The target is Anti-CBASS protein 2: MIEDIKGYKPHTEEKIGKVNAIKDAEVRLGLIFDALYDEFWEALDNCEDCEFAKNYAESLDQLTIAKTKLKEASMWACRAVFQPEEKY

The starting antibody Fv, numbered sequentially along each chain: VH: EVQLVQSGAEVKKPGSSVKVSCKASGGSFSYSGISWVRQAPGQGLEWMGVIDLYYDTINYAQKFQGRVTITADESTSTAYMELSSLRSEDTAVYYCARLRYSFGGYSALLYWGQGTLVTVSS VL: NFMLTQPHSVSESPGKTVTISCTRSSGSIEIQPVQWYQQRPGSAPTTVIYDDSKRPSGVPDRFSGSIDSSSNSASLTISGLKTEDEADYYCQSTDSSGKTVVFGGGTKLTVL

Structure prediction before any mutation:
């Protein structure tokens, strides 16, 4: 039998603090990705016959993957902190 | 600046087909996606599908699968949407919209055509 | 397959602030970006927010977008309401693959 954790309120506040830290870091890195994405998209939108259009498109693809993985990583890290009980 | 100009209004009989064009100017058409969205009178926006020249894919909303065909002609920078087996409930304004990709894939529809009214009546 | 649920209508006075909600029925609101479109009567939609919180050029900063993971929802907030803000507003996102577009049912904003 697992005993109740003493000081449940402090543990809940600590878990909230860790989740907020994870989300804050996601936002900061996400803003960097946003700025780069906007830069490359602007370049692509202004590049009707530019030989660099392919390179801009590749950079946009790479940033799209990066941001998706960042969001997913944040979600899984937050789940690890709360560790909700799973059902079969 | 990207602009989308659509073909004019059409009146169609039930059972026929309609093909709406969407000519793009500005930007790179070869690295763009064109979505088609319709709006029945007094109703909301309904996505029909997309042709993605960026990733060379075509995706249709399940509701329209089998009735809609979306194509593009890169030499004229023009996308097309054809809807077959028309019924009165297909009466709507049909919009094309150009994607600006969001990080999760589609679909920031930043540039919209003016809309094409298709009326289906006997 | 999922739905985006919006209130049918909202109203507020000029100069005040209104918030329009957009609740995602399945999958995480945090993963797939949320867009907001404004449609005035007789006009094509225009984008007022994309990628959760970004404003296209020309959209005033009194328009803002946000995400709430605990309610699995997005919100469009319009402060300093003006009569020209009276329009239909649609949220939009994609399925987990990122390739199927879904619109909310739309919200009629009335500025009284």
């Amino acid at each position: 039998m697992i005993e109740d954790i003493k000081g449940y309120k402090p543990h809940t506040e600590e878990k909230i603090g860790k989740v907020n830290a994870i989300k804050d870091a996601e936002v900061r890195l996400g803003l960097i990705f946003d700025a780069l994405y906007d830069e490359f998209w602007e370049a692509l939108d202004n590049c009707e016959d530019c030989e660099f259009a392919k390179n801009y498109a590749e950079s946009l693809d790479q940033l799209t993957i990066a941001k998706t993985k960042l969001k997913e990583a944040s979600m899984w890290a937050c789940r690890a902190v709360f560790q909700p009980e799973e059902k079969y | 600046e990207v602009q989308l100009v659509q073909s004019g209004a059409e009146v169609k009989k039930p059972g026929s087909s309609v093909k709406v064009s969407c000519k793009a100017s500005g930007g790179s058409f070869s690295y763009s996606g064109i979505s088609w969205v319709r709006q029945a009178p007094g109703q909301g926006l309904e996505w029909m599908g997309v042709i993605d020249l960026y990733y060379d894919t075509i995706n249709y909303a399940q509701k329209f699968q089998g009735r809609v065909t979306i194509t593009a002609d890169e030499s004229t920078s023009t996308a097309y949407m054809e809807l077959s087996s028309l019924r009165s409930e297909d009466t709507a304004v049909y919009y094309c919209a150009r994607l600006r990709y969001s990080f999760g894939g589609y679909s920031a529809l930043l540039y919209w055509g003016q809309g094409t009214l298709v009326t289906v009546s006997s | 397959n999922f739905m985006l649920t919006q209130p049918h209508s909202v109203s507020e006075s000029p100069g005040k602030t209104v918030t329009i909600s957009c609740t995602r029925s399945s999958g995480s609101i945090e993963i797939q970006p949320v867009q907001w479109y404004q449609q005035r009567p007789g006009s094509a939609p225009t984008t007022v927010i994309y990628d959760d919180s970004k404003r296209p050029s020309g959209v005033p900063d009194r328009f803002s977008g946000s995400i709430d993971s605990s309610s699995n929802s997005a919100s469009l907030t319009i402060s300093g309401l003006k009569t020209e803000d009276e329009a239909d507003y649609y949220c939009q996102s994609t399925d987990s693959s990122g390739k199927t577009v879904v619109f909310g049912g739309g919200t009629k904003l009335t500025v009284l």

All structures and effects on binding described here are computed predictions, not measurements.

## Variant 1: heavy-chain Arg100Val and Gly105Ile

The predicted verdict on heavy-chain Arg100Val with Gly105Ile is beneficial, and this variant becomes the baseline, the best design so far. In CDR-H3, Arg100 forms a salt bridge with target Asp38 and packs against target Trp41, whereas valine only grazes target Tyr37 and Trp41. Ile105 adds packing on target Thr64. The pose shifts: light-chain Lys54 gains a salt bridge to target Asp34, and heavy-chain Arg98 loses one to target Asp45. Neither edit can be credited alone.

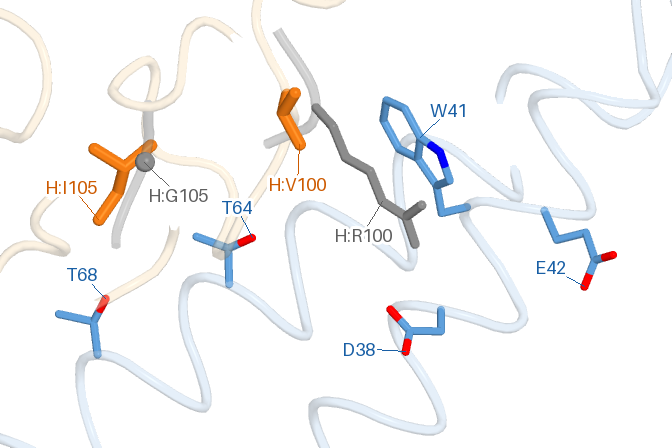
Heavy-chain Arg100Val and Gly105Ile, with old side chains gray, new ones orange, and target residues including Asp38, Trp41 and Thr64 blue. Dashes in these pictures mark polar contacts in a single prediction; the discussion ignores those that don't recur across predictions.

## Variant 2: heavy-chain Gly26Arg and Tyr101Ile

As modelled, heavy-chain Gly26Arg with Tyr101Ile is a large loss for binding. In the baseline, CDR-H1 Gly26 brushes target Glu48, while CDR-H3 Tyr101 lies against target Trp41 and makes a backbone hydrogen bond to target Tyr37. The variant has no reliable pose, so lost aromatic packing and crowding by arginine are only possible causes.

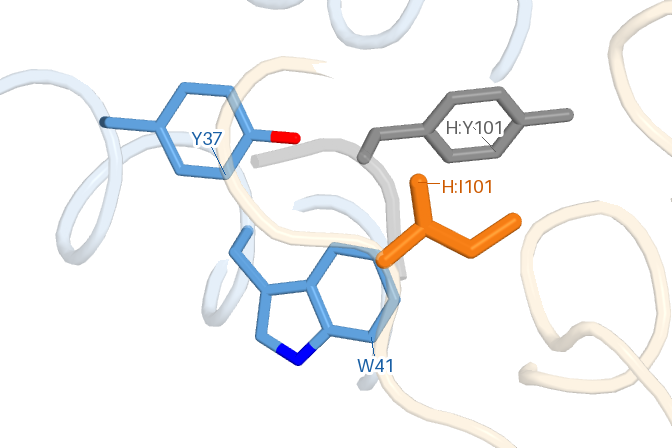
Heavy-chain Tyr101Ile beside target Tyr37 and Trp41.

## Variant 3: heavy-chain Tyr54Phe and Ile105Pro

Predicted affinity after heavy-chain Tyr54Phe and Ile105Pro stands about level with the baseline, which is retained. In CDR-H2, phenylalanine keeps tyrosine's contact with target Ala57 and adds target Lys54 and Glu58. Proline gives up isoleucine's packing on target Thr64 and only skims target Asp61. A small gain and a small loss may cancel.

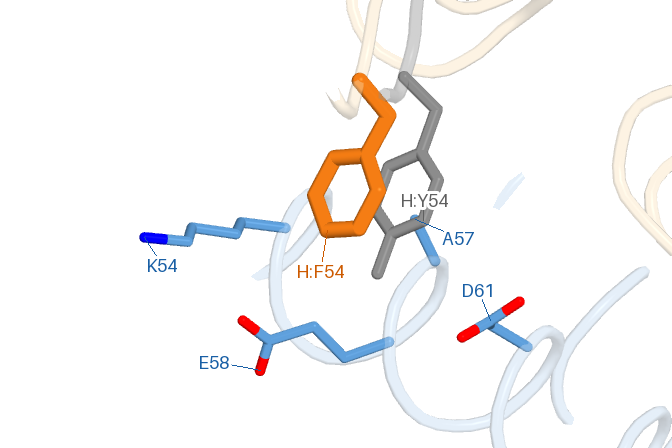
Heavy-chain Tyr54Phe with target Lys54, Ala57, Glu58 and Asp61.

## Variant 4: heavy-chain Ser102Phe, light-chain Ile31Leu

Heavy-chain Ser102Phe with light-chain Ile31Leu is computed to be detrimental. The serine's backbone hydrogen-bonds to target Tyr37. The isoleucine, in CDR-L1, rests on target Lys71 and Glu72 and bonds to that lysine through its backbone. Changes in side-chain bulk or branching could displace these backbones, but the variant cannot be placed with confidence.

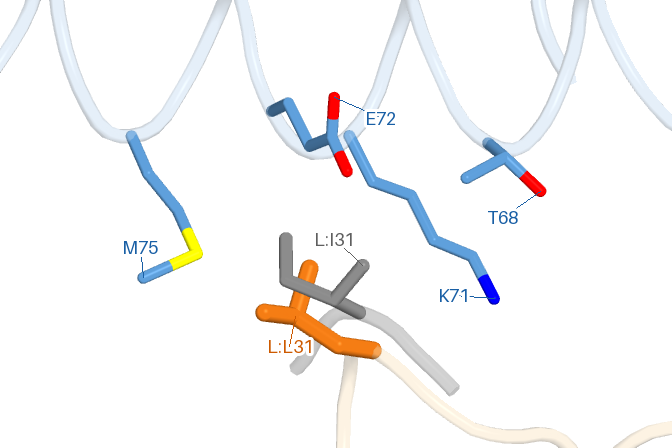
Light-chain Ile31Leu near target Lys71, Glu72 and Met75.

## Variant 5: heavy-chain Leu99Val, light-chain Glu30Asp

The prediction makes heavy-chain Leu99Val with light-chain Glu30Asp a major loss for binding. The leucine has no stable target contact, while the glutamate forms a salt bridge with target Lys23. Aspartate keeps the charge with less reach, and valine might alter the shape of CDR-H3. No dependable pose emerges to settle the matter.

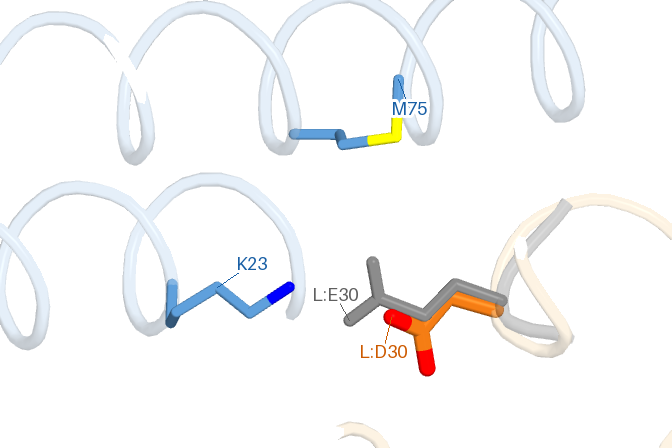
Light-chain Glu30Asp with target Lys23 and Met75.

## Variant 6: heavy-chain Phe103Lys, light-chain Pro33Gln

Expected affinity after heavy-chain Phe103Lys and light-chain Pro33Gln falls below the baseline. The phenylalanine, well packed in the starting design, has no steady contact in this baseline, and the proline only brushes target Lys71. With the variant's pose also uncertain, the contacts do not explain the decline.

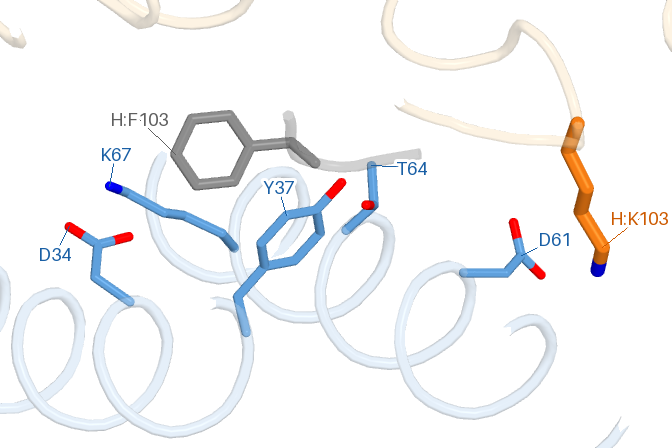
Heavy-chain Phe103Lys laid onto the baseline pose, near target Asp34, Tyr37 and Lys67.

## Variant 7: heavy-chain Gly27Asn and Tyr31Asn

The computed verdict on heavy-chain Gly27Asn with Tyr31Asn is strongly detrimental. In CDR-H1, Gly27 lightly touches target Asp45 and Glu48, and Tyr31 covers target Leu44, Ala53, Lys54 and Ala57. A small polar amide probably suits that largely nonpolar patch poorly, although there is no trustworthy pose and replacing the glycine may also matter.

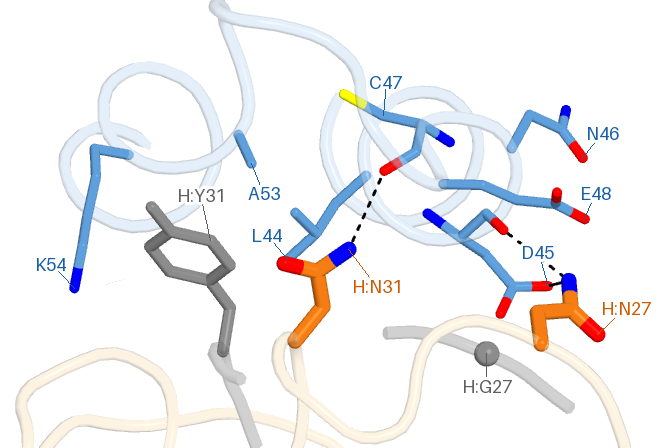
Heavy-chain Gly27Asn and Tyr31Asn with target Leu44, Asp45, Glu48 and Ala53.

## Variant 8: heavy-chain Leu99Val and Gly104Pro

Heavy-chain Leu99Val with Gly104Pro reads as a predicted loss for binding. Neither original residue holds a steady target contact, and the variant's placement is unresolved, so contacts offer no explanation. Proline restricts the backbone far more than glycine does and may disturb CDR-H3.

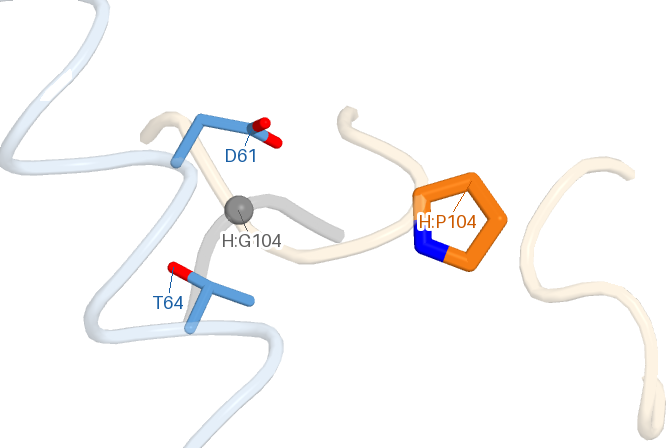
Heavy-chain Gly104Pro laid onto the baseline pose, beside target Asp61 and Thr64.

## Variant 9: heavy-chain Tyr31Phe and Tyr54Asp

Modelled affinity after heavy-chain Tyr31Phe and Tyr54Asp stands far below the baseline. Both tyrosines pack against target Ala57. Phenylalanine preserves a ring, whereas aspartate removes one and brings negative charge toward target Glu58 and Asp61. Repulsion is plausible, but there is no reliable pose to show it.

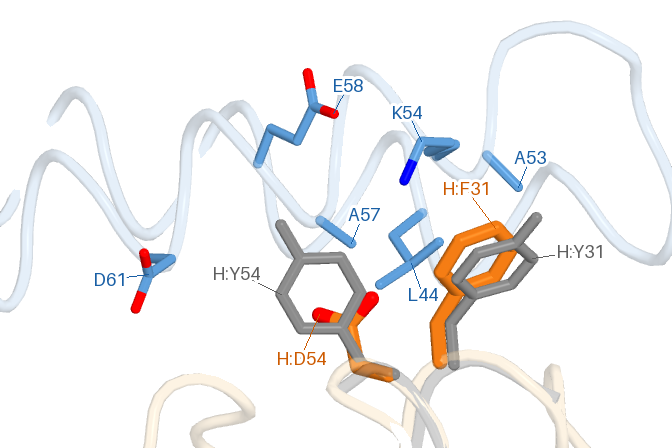
Heavy-chain Tyr31Phe and Tyr54Asp laid onto the baseline pose, with target Leu44, Ala57, Glu58 and Asp61.

## Variant 10: heavy-chain Gly33Tyr and Tyr101Thr

Heavy-chain Gly33Tyr with Tyr101Thr is predicted to be highly beneficial, and both edits join the baseline. In CDR-H1, Tyr33 packs against target Trp41 where glycine has no steady contact. In CDR-H3, Thr101 still packs on that tryptophan, adds side-chain hydrogen bonds to it and to target Tyr37, and moves its backbone bond to the tryptophan. The edits seem complementary, one supplying a ring and the other a compact hydroxyl.

The pose also shifts. Heavy-chain Glu1, Val2 and Gly26 engage target Asn46, Asp45 and Glu48 respectively, while light-chain bonds to target Lys23 and Lys71 disappear.

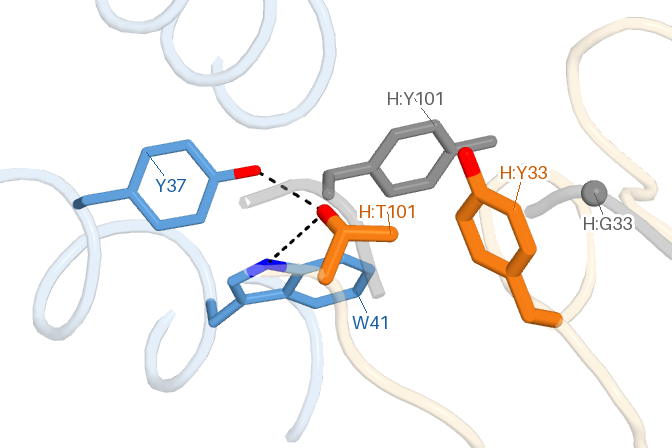
Heavy-chain Gly33Tyr and Tyr101Thr with target Tyr37 and Trp41.

## Variant 11: heavy-chain Tyr31Arg and Tyr111Phe

As computed, heavy-chain Tyr31Arg with Tyr111Phe is a severe loss for binding. Arginine puts a charge where tyrosine covers the patch around target Leu44 and Ala57. Phenylalanine, at the end of CDR-H3, lacks the hydroxyl that hydrogen-bonds to target Asp45. Either could be responsible, and the variant finds no convincing pose.

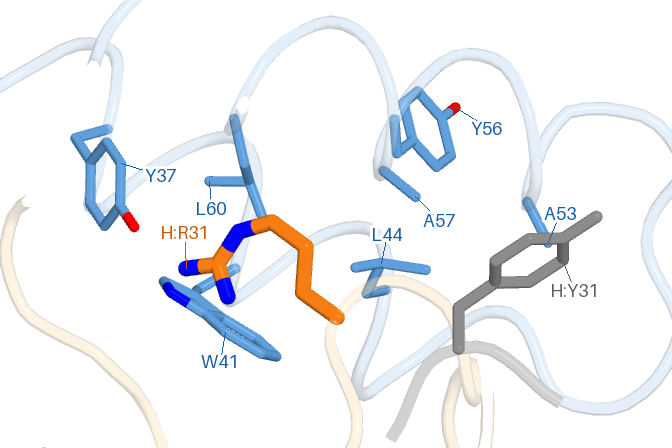
Heavy-chain Tyr31Arg laid onto the baseline pose, among target Trp41, Leu44, Ala53 and Ala57.

## Variant 12: heavy-chain Tyr33Lys and Phe103Arg

Predicted affinity after heavy-chain Tyr33Lys and Phe103Arg drops far below the baseline. In the current pose, the phenylalanine nestles among target Phe33, Asp34, Tyr37, Leu63, Thr64 and Lys67. Arginine leaves that pocket for target Asp38, lysine loses tyrosine's packing on target Trp41, and the binder shifts. Even on an acidic surface, positive charge appears a poor substitute for fitted rings.

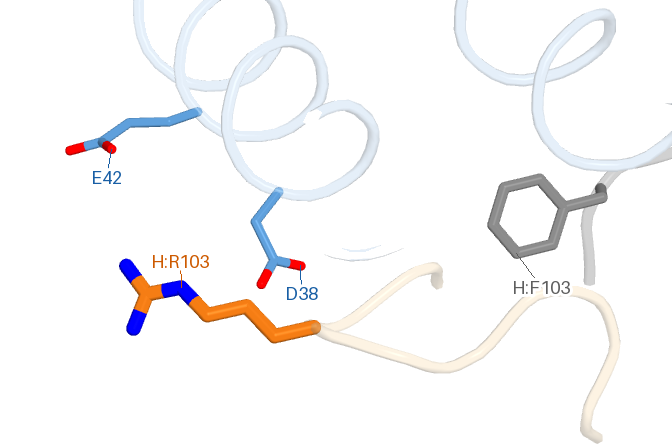
Heavy-chain Phe103Arg near target Asp38 and Glu42, with the baseline binder laid onto the new pose.

## Variant 13: heavy-chain Phe103Ala and Ile105Gly

The modelled verdict on heavy-chain Phe103Ala with Ile105Gly is sharply detrimental. Alanine only grazes target Tyr37 and Lys67, while neither isoleucine nor glycine holds a steady contact. The pose moves, and the contacts of heavy-chain Glu1, Val2 and Gly26 are lost. Emptying the phenylalanine pocket is the likelier cause, though glycine may also loosen the loop.

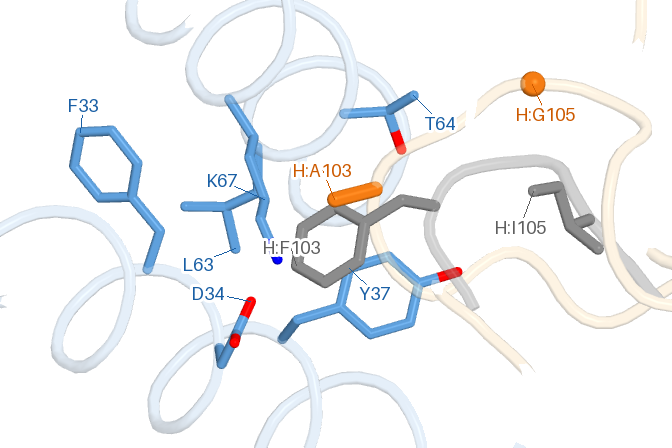
Heavy-chain Phe103Ala and Ile105Gly with target Phe33, Tyr37, Leu63, Thr64 and Lys67.

## Variant 14: heavy-chain Ser28Gly and Tyr54Arg

Heavy-chain Ser28Gly with Tyr54Arg amounts to an expected loss for binding. Glycine keeps serine's backbone hydrogen bonds with target Leu44 and Cys47. Arginine stays against target Ala57 and gains a salt bridge to target Asp61, but heavy-chain Tyr55 loses its hydrogen bond to that aspartate. That exchange, or a more flexible CDR-H1, may outweigh the new charge pair.

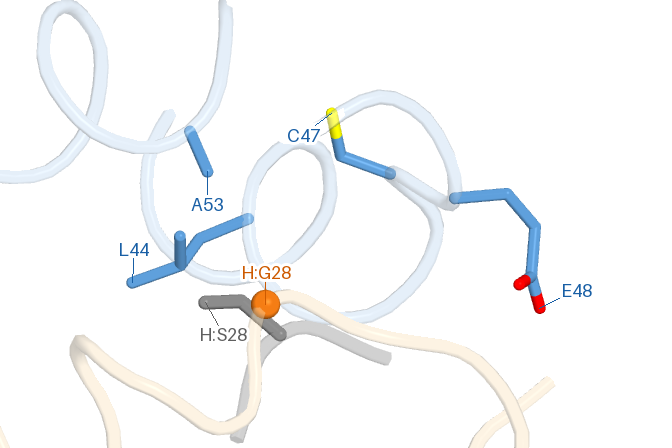
Heavy-chain Ser28Gly beside target Leu44, Cys47 and Glu48.

## Variant 15: heavy-chain Leu110Ile, light-chain Asp51Pro

Computed affinity after heavy-chain Leu110Ile and light-chain Asp51Pro lies far below the baseline. The leucine scarcely reaches target Asp45, and the aspartate, in CDR-L2, sits near the like charge of target Asp38. Removing that repulsion might be expected to help, so these contacts do not account for the result. The new pose is uncertain, and loop distortion is one possibility.

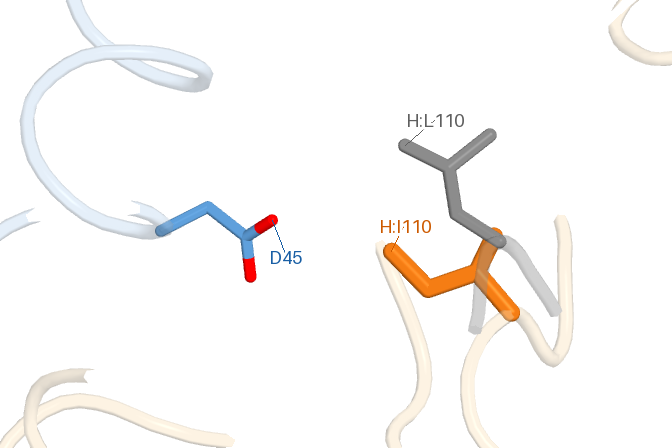
Heavy-chain Leu110Ile beside target Asp45.

## Variant 16: heavy-chain Phe103Tyr, light-chain Tyr50Phe

In the prediction, heavy-chain Phe103Tyr with light-chain Tyr50Phe is a large loss for binding. The pose shifts, and the new tyrosine keeps none of phenylalanine's pocket contacts. The light-chain framework edit gives up only a faint touch on target Asp38. The pocket may not accommodate an added hydroxyl, although that edit is not tested alone.

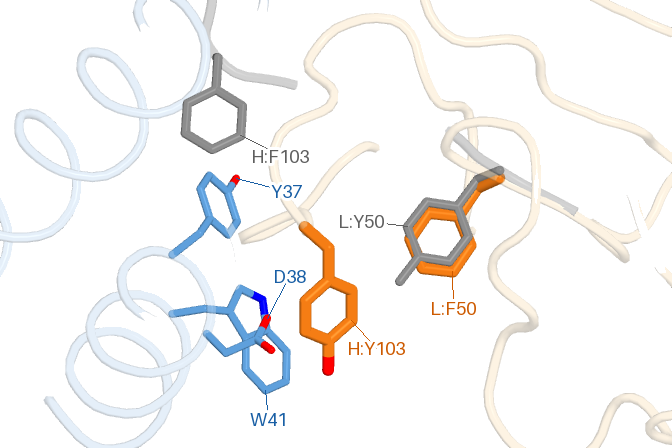
Heavy-chain Phe103Tyr and light-chain Tyr50Phe near target Tyr37, Asp38 and Trp41, with the baseline binder laid onto the new pose.

## Variant 17: heavy-chain Val100Arg, light-chain Glu30Gly

Heavy-chain Val100Arg with light-chain Glu30Gly is computed to be beneficial, and both edits are carried forward. Arginine packs on target Trp41 as valine does, and restores the salt bridge to target Asp38. Heavy-chain Tyr54 also regains a hydrogen bond to target Asp61. The light-chain position has no steady contact before or after, so arginine is the more plausible contributor. Its removal in variant 1 may simply have accompanied a helpful edit.

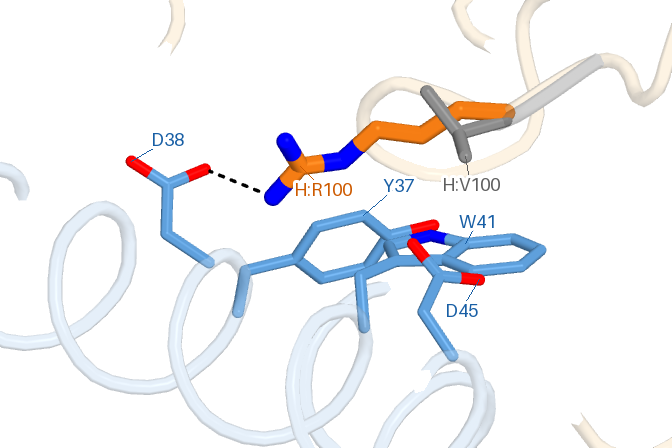
Heavy-chain Val100Arg with target Tyr37, Asp38, Trp41 and Asp45.

## Variant 18: heavy-chain Phe29His and Thr101Ile

As modelled, heavy-chain Phe29His with Thr101Ile is a loss for binding. Histidine loses the backbone hydrogen bond that phenylalanine makes to target Asp49. Isoleucine still packs on target Trp41 and bonds through its backbone, but cannot make threonine's side-chain hydrogen bonds. Heavy-chain Tyr54 also loses its bond to target Asp61. These polar losses probably add up.

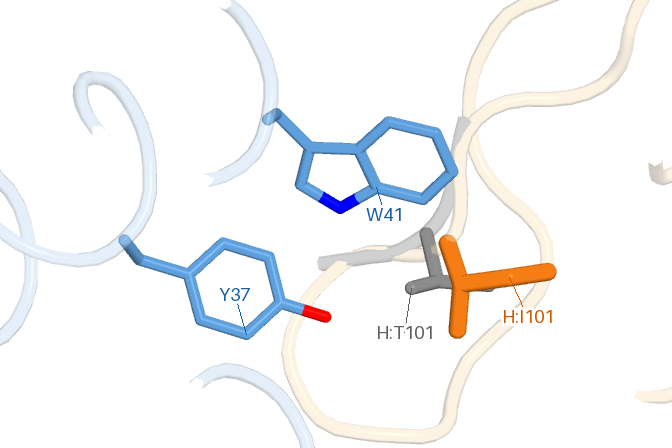
Heavy-chain Thr101Ile beside target Tyr37 and Trp41.

## What this target wants from a binder

The best design is variant 17: VH: EVQLVQSGAEVKKPGSSVKVSCKASGGSFSYSYISWVRQAPGQGLEWMGVIDLYYDTINYAQKFQGRVTITADESTSTAYMELSSLRSEDTAVYYCARLRTSFGIYSALLYWGQGTLVTVSS VL: NFMLTQPHSVSESPGKTVTISCTRSSGSIGIQPVQWYQQRPGSAPTTVIYDDSKRPSGVPDRFSGSIDSSSNSASLTISGLKTEDEADYYCQSTDSSGKTVVFGGGTKLTVL

It carries heavy-chain Gly33Tyr, Tyr101Thr and Gly105Ile and light-chain Glu30Gly. It is predicted to bind far better than the start, with a confidently modelled interface.

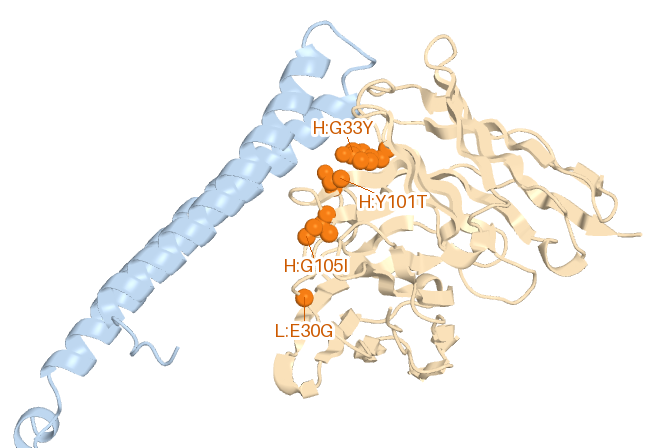
The final complex, with the target pale blue, the binder pale orange and side chains that differ from the start as orange spheres.

The predictions favor an interface carried by the heavy chain, with aromatic rings against the target's helices. Heavy-chain Phe103 fills the pocket around target Tyr37 and Leu63, heavy-chain Tyr33 meets target Trp41, and heavy-chain Tyr31 covers target Ala53, Lys54 and Ala57. At heavy-chain position 101 they favor threonine, which both packs and hydrogen-bonds.

Around this core, they favor well-placed partners for the target's acidic residues: heavy-chain Arg100 and light-chain Lys54 for target Asp38, heavy-chain Arg98 and Tyr111 for target Asp45, and heavy-chain Tyr54 and Tyr55 for target Asp61. The CDR-H1 backbone holds the target loop from Cys47 to Asp49.

They disfavor variants that trade the interface rings for charged or small side chains, add a hydroxyl at heavy-chain position 103, place isoleucine at heavy-chain position 101, or put proline at heavy-chain position 104 or light-chain position 51. Because every variant pairs two edits, each single-position preference remains an inference.